# Mutating a minibinder against SufT

The target was the bacterial Fe-S protein maturation auxiliary factor SufT.

Target sequence: MDHEKTLDLGNQIVDKLKTVYDPEIPVNIYDLGLIYNISIDEQSVAHITMTLTAPNCPVAETLPVEVEETVMTIEGIEGCKVEITFDPPWTKDMMSEEAMLDLGFL

Starting minibinder: HREDEREVLLLIMNFVRPRDIYDEEEARRVAWRAVERWIRENGGGEIEEFDFEYEVDERGRVIEIRAIARLRRRRRR

A model of the two together, with the target as the first chain:
Amino acid sequence: MDHEKTLDLGNQIVDKLKTVYDPEIPVNIYDLGLIYNISIDEQSVAHITMTLTAPNCPVAETLPVEVEETVMTIEGIEGCKVEITFDPPWTKDMMSEEAMLDLGFL
Amino acid sequence: HREDEREVLLLIMNFVRPRDIYDEEEARRVAWRAVERWIRENGGGEIEEFDFEYEVDERGRVIEIRAIARLRRRRRR
């Protein structure tokens, strides 16, 4: 896999994550700042490290599955593994400026 | 040089909000350390080629760093 194809897969993952929404905050999880890290390994497996807006959120069991399923729709991605972390904890300052404007924080 | 070695391509994307990174050299260090960490956690390897890209917000803060690395790794048996 060459550089251009790998970068394109990265862009496609970001685009897909922008279609996944937090169930409580009407912002996609990418602009909300929930995604901390994405890697694509030599086997074309995507590894996503993400957080939740709160540690004991009832949707903690469903959002990672939605992320995994959504990323698996990308042609060229052979697998997807999602890890949840709270280090660092999410804060509203992790939101994109556009998301802050949309929610009325700016 | 060994017959059991191969080249692999690694992409790592780090999302750095609200970290106050305004300096390209600091972004490069973050990218490099991300590749080194991956290597330690995934069975070793040597960095053959390394590049990075980054995006900034309207204030010039780095918000995304992409590390692209070509590694030479021994094949696991």
């Amino acid at each position: 896999m060459d550089h251009e194809k790998t970068l394109d897969l990265g862009n496609q993952i970001v685009d897909k994550l922008k279609t996944v929404y937090d169930p409580e905050i009407p912002v996609n999880i990418y602009d909300l700042g929930l995604i901390y890290n994405i890697s694509i390994d030599e086997q074309s497996v995507a590894h996503i490290t993400m957080t939740l807006t709160a540690p004991n959120c009832p949707v903690a069991e469903t959002l990672p599955v939605e992320v995994e399923e959504t990323v698996m729709t990308i042609e060229g991605i052979e697998g997807c593994k999602v890890e949840i972390t709270f280090d660092p904890p999410w804060t509203k300052d992790m939101m994109s400026e556009e998301a802050m404007l949309d929610l009325g924080f700016l | 040089h060994r017959e059991d070695e191969r080249e692999v391509l690694l992409l790592i994307m780090n999302f750095v909000r609200p970290r106050d990174i305004y300096d390209e050299e600091e972004a490069r260090r973050v990218a490099w350390r991300a590749v080194e960490r991956w290597i330690r956690e995934n069975g070793g390897g040597e960095i053959e080629e390394f590049d990075f890209e980054y995006e900034v917000d309207e204030r010039g803060r780095v918000i995304e760093i992409r590390a692209i690395a070509r590694l030479r790794r021994r094949r696991r048996r």

All structures and binding outcomes here were computed, not measured.

## F15→Y and P18→R

Carrying F15→Y and P18→R, the first candidate was predicted to attach far less firmly than the starting binder, which remained the working design. F15, on the first strand, had lain against target Y30 and I35–I38, hydrogen-bonding to the Y36 backbone. The binder moved, leaving Y15 against target M94, while loop residue R18 only grazed target D93 and M94, proline's former partners.

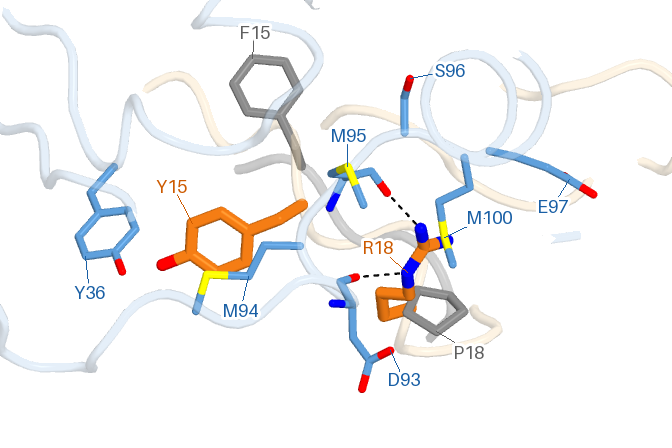
F15→Y and P18→R near target Y36, D93 and M94, with old side chains gray, new ones orange and target residues blue. Throughout, dashed lines are the polar contacts of just the one model drawn; the text follows the consensus of the predictions, so the two can differ.

## V8→N and R17→F

The candidate with V8→N and R17→F underperformed the working design in predicted binding. N8 added hydrogen bonds to target E42, but F17 abandoned the loop's contacts with target M94 and S96. The binder shifted, breaking L11's backbone bond to target I40.

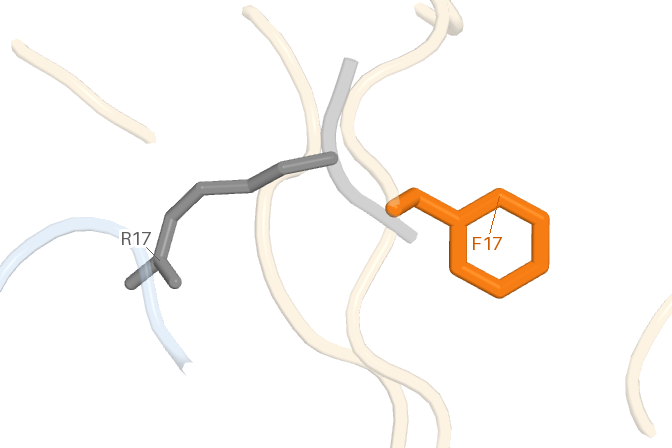
R17→F, with no target residue close enough to draw.

## I12→F and M13→P

With I12→F and M13→P, the modelled hold loosened sharply. Position 12 went from marginal contact to none. M13 had paired backbone to backbone with target I38; proline lacks the amide hydrogen for such pairing, which probably explains why the strand slipped and P13 landed against target Y30 and I35.

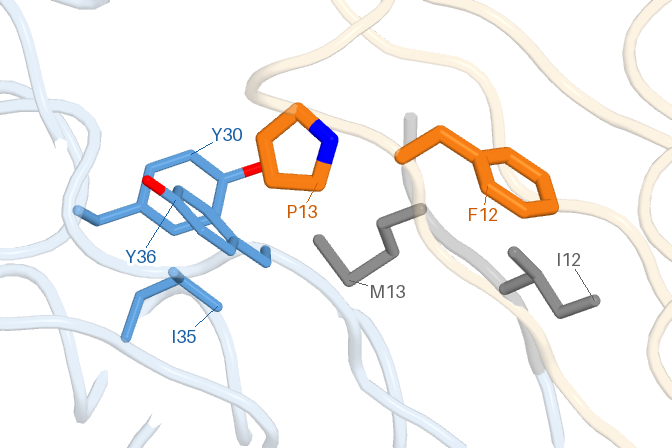
I12→F and M13→P near target Y30, I35 and Y36.

## M13→S and R70→S

In silico, the affinity of the M13→S, R70→S candidate declined steeply. S70, on the third strand, gained a hydrogen bond to target H3, but S13 lost methionine's contacts with target G10 and I38 as the binder moved. Serine may be too small and polar to anchor there.

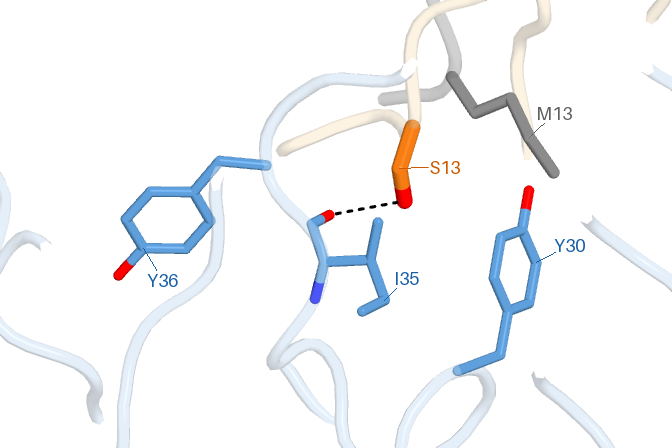
M13→S near target Y30, I35 and Y36.

## P18→D and E58→K

Carrying P18→D and E58→K, the binder was predicted to attach less firmly. K58 removed a like-charge approach to target E97 without forming a salt bridge. D18 left target D93 and M94, plausibly repelled by the former, and the binder shifted.

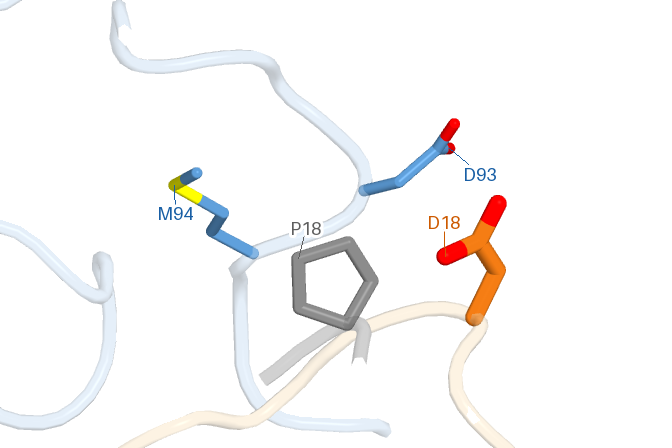
P18→D beside target D93 and M94.

## V8→A and R73→K

The V8→A, R73→K candidate fell short of the working design in modelled binding. A8 reached target M1 and kept contact with target E42, but K73 did not retain arginine's salt bridge to E42. L11's backbone bond to target I40 broke again.

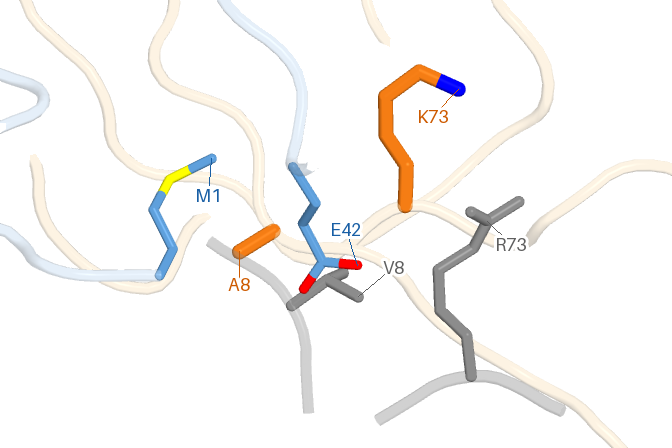
V8→A and R73→K beside target M1 and E42.

## L9→S and N14→I

With L9→S and N14→I, the predicted hold tightened greatly, and this became the working design. L9 had rested on target M1, H3 and T6; S9 kept M1 and made a backbone hydrogen bond to target E42. I14 replaced a hydrogen bond to target N37 with packing, while binder L10 and I12 settled against target S39. The strand apparently seated better, though neither mutation can take sole credit.

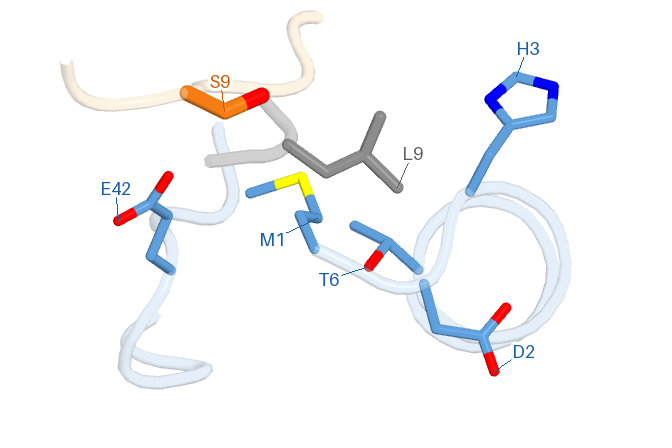
L9→S among target M1, H3, T6 and E42.

## I14→L and R61→F

Computed affinity declined with I14→L and R61→F. L14 still touched target N37, but binder M13 lost side-chain contact with target I38, and F61 gave up a loop salt bridge to target E97. Isoleucine's β-branching may suit the strand better than leucine.

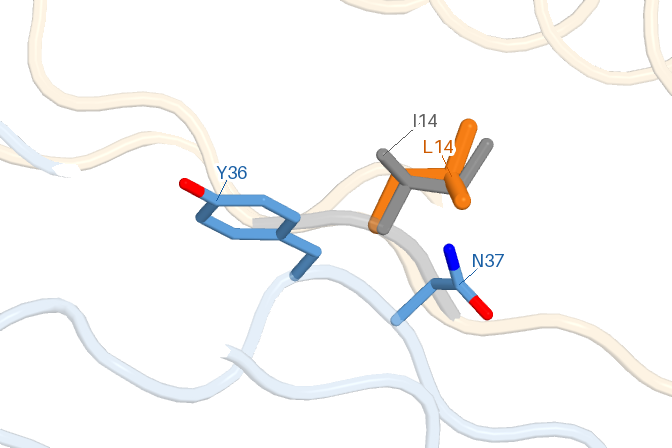
I14→L beside target Y36 and N37.

## D57→N and R70→F

Carrying D57→N and R70→F, the binder was predicted to attach more firmly, and both mutations entered the working design. In the loop, N57 turned a like-charge encounter with target E97 into a hydrogen bond. Where R70 had touched only target H3, the F70 ring also covered M1 and T6. Either change could have helped.

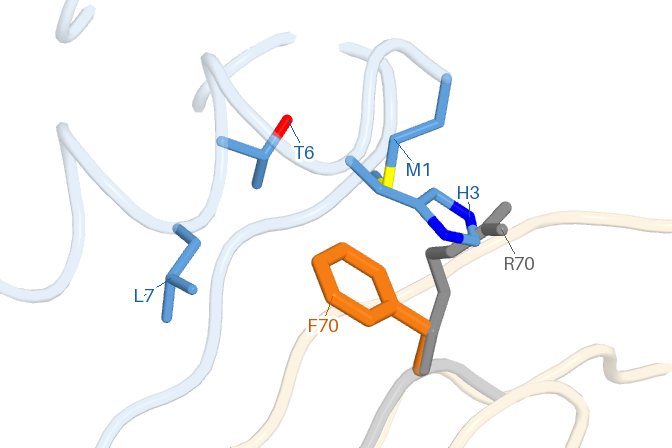
R70→F against target M1, H3, T6 and L7.

## V8→F and R66→E

The V8→F, R66→E candidate roughly matched the working design in predicted binding and was not kept. F8 leaned more fully on target E42, while third-strand E66 lost arginine's hydrogen bond to target N11 and contact with V14. The effects were either small or offsetting.

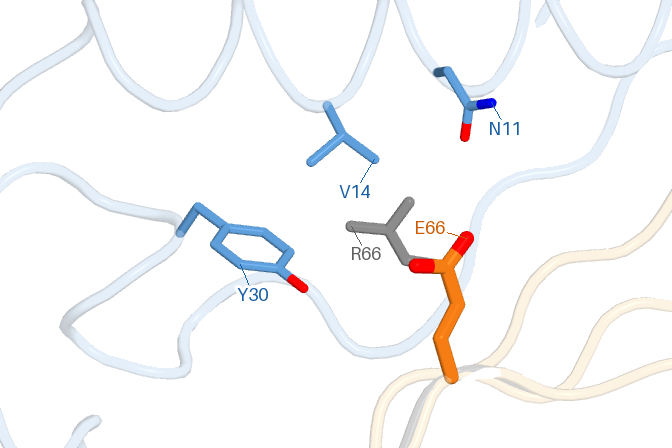
R66→E near target N11, V14 and Y30.

## L11→K and E48→N

With L11→K and E48→N, the modelled hold loosened drastically. L11 had sat against target T6 while pairing with the I40 backbone, and second-strand E48 had touched target H3. The candidate could not be placed reliably, so its new contacts are unknown.

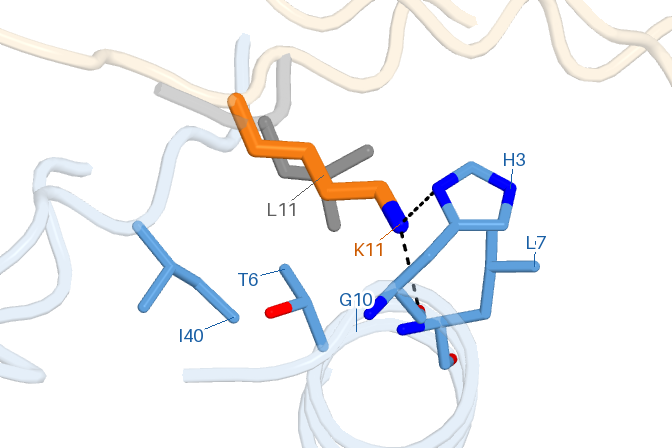
L11→K near target T6, L7 and I40.

## W38→F and R66→H

In silico, the W38→F, R66→H candidate was on par with the working design, which stayed. On the binder's helix, F38 kept contact with target N37 but lacked the indole's hydrogen bond. H66 bonded to target Y30 instead of N11. Neither original hydrogen bond looked essential.

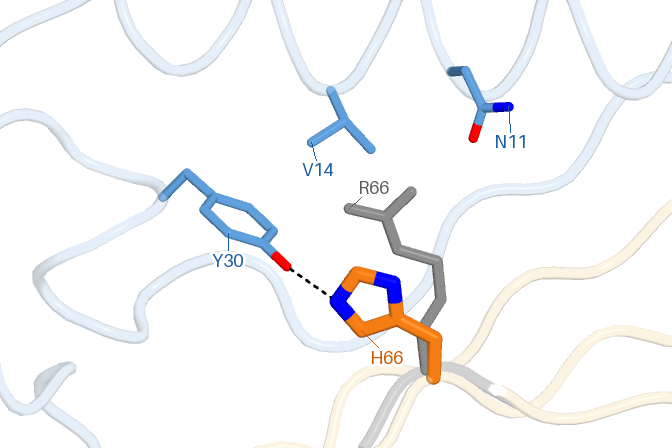
R66→H near target N11, V14 and Y30.

## L11→R and M13→R

Carrying L11→R and M13→R, the binder was predicted to attach far less firmly. R11 touched target H3 and T6, and R13 reached L7 and N11, but the backbone bonds to target I40 and I38 were gone. Long, charged side chains probably fit poorly between the binder's strand and the target's helix.

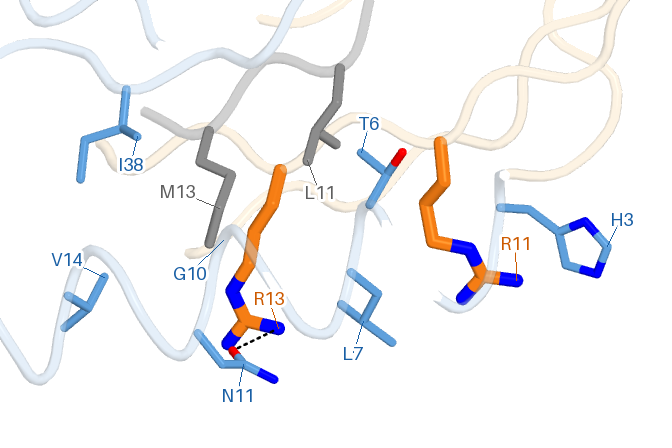
L11→R and M13→R near target T6, L7, N11 and I38.

## V8→H and R61→S

The candidate with V8→H and R61→S about equalled the working design in modelled binding and was set aside. H8, like valine, only brushed target E42. S61 dropped the salt bridge to target E97, suggesting that losing this bridge did not by itself explain the earlier decline with F61.

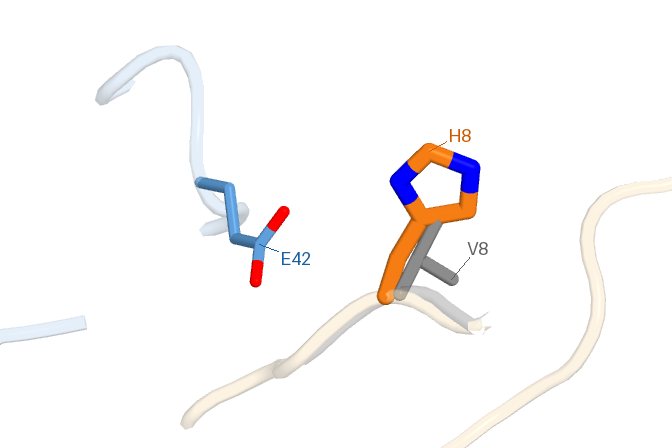
V8→H beside target E42.

## L10→Q and I63→D

With L10→Q and I63→D, the predicted hold was essentially unchanged, and neither was kept. Q10 hydrogen-bonded to target S39 but lost leucine's contact with D41. Third-strand D63 stayed against target E97, adding a hydrogen bond to its backbone but also a like charge, perhaps an even trade.

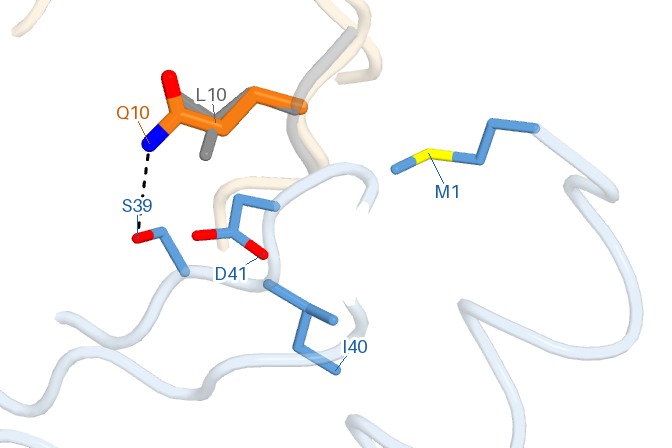
L10→Q beside target S39, I40 and D41.

## R37→P and E48→R

Computed affinity fell steeply with R37→P and E48→R. R48 left target H3, and binder S9 lost its grip on target M1 and E42. Binder position 37 made no lasting contact before or after, but proline may have distorted its helix.

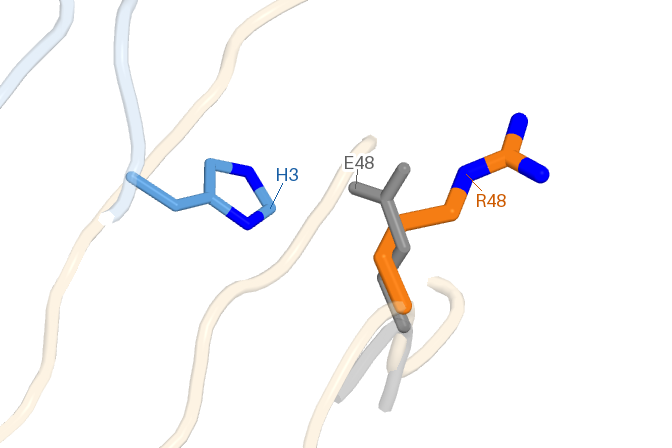
E48→R near target H3.

## V8→D and M13→V

Carrying V8→D and M13→V, the binder was predicted to attach about as firmly, so the working design stood. D8 brought a like charge near target E42. V13 no longer reached target G10 but preserved both packing and backbone pairing with I38, so a smaller hydrophobe apparently sufficed.

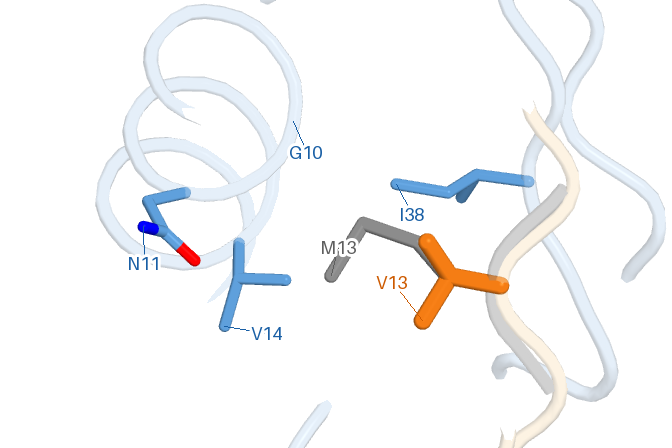
M13→V near target G10, V14 and I38.

## M13→L and F15→Y

The M13→L, F15→Y candidate ran level with the working design in predicted binding and was not adopted. L13 kept target G10 and the I38 backbone bond. Y15 retained target Y30, I38 and the Y36 backbone bond, though it lost V14, I35 and N37. Tyrosine's tolerance here casts suspicion on P18→R in the first candidate, although the background differed.

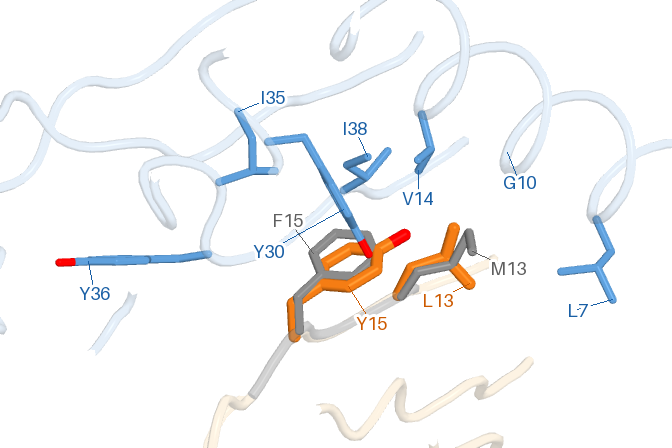
M13→L and F15→Y among target G10, Y30, Y36 and I38.

## R37→N and E49→L

With R37→N and E49→L, the modelled hold was much the same, and neither was kept. Second-strand L49 gave up glutamate's hydrogen bond to target H3. Binder N37, like arginine, stayed clear of the target, consistent with proline having posed a structural problem there.

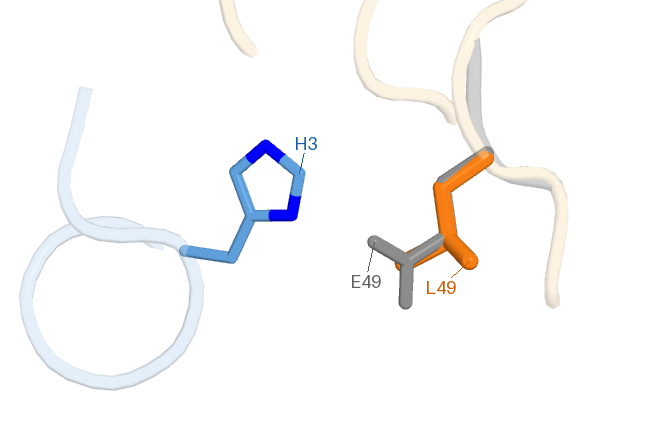
E49→L beside target H3.

## The final design

The best design carried L9→S, N14→I, D57→N and R70→F. It was predicted to bind far better than the starting binder, with a confidently modelled interface.

Final sequence: HREDEREVSLLIMIFVRPRDIYDEEEARRVAWRAVERWIRENGGGEIEEFDFEYEVNERGRVIEIRAIAFLRRRRRR

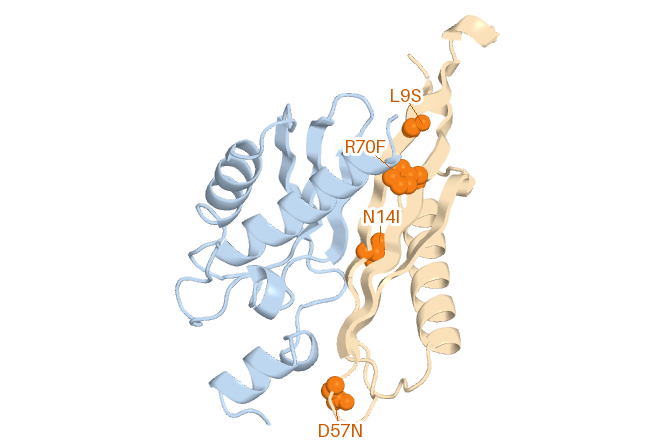
The final complex, with the target pale blue, the binder pale orange and side chains differing from the start as orange spheres.

## What SufT wants from a binder

Above all, the predictions favored a strand that extends the target's sheet, with binder positions 11, 13 and 15 pairing with target I40, I38 and Y36. They favored leucine at 11, a hydrophobe at 13 (methionine, valine or leucine) and an aromatic ring at 15. Serine at 9 with isoleucine at 14 improved predicted binding, as did neutral asparagine at 57, beside target E97, with phenylalanine at 70, over the target's N-terminus.

Candidates fared poorly in the predictions with positive charge at binder position 11, proline, serine or arginine at 13, proline in the helix, or replacements for R17, P18 or E48. Binder positions 8, 10, 49 and 66 looked more forgiving. Because every candidate carried paired mutations, these single-position preferences remain inferences.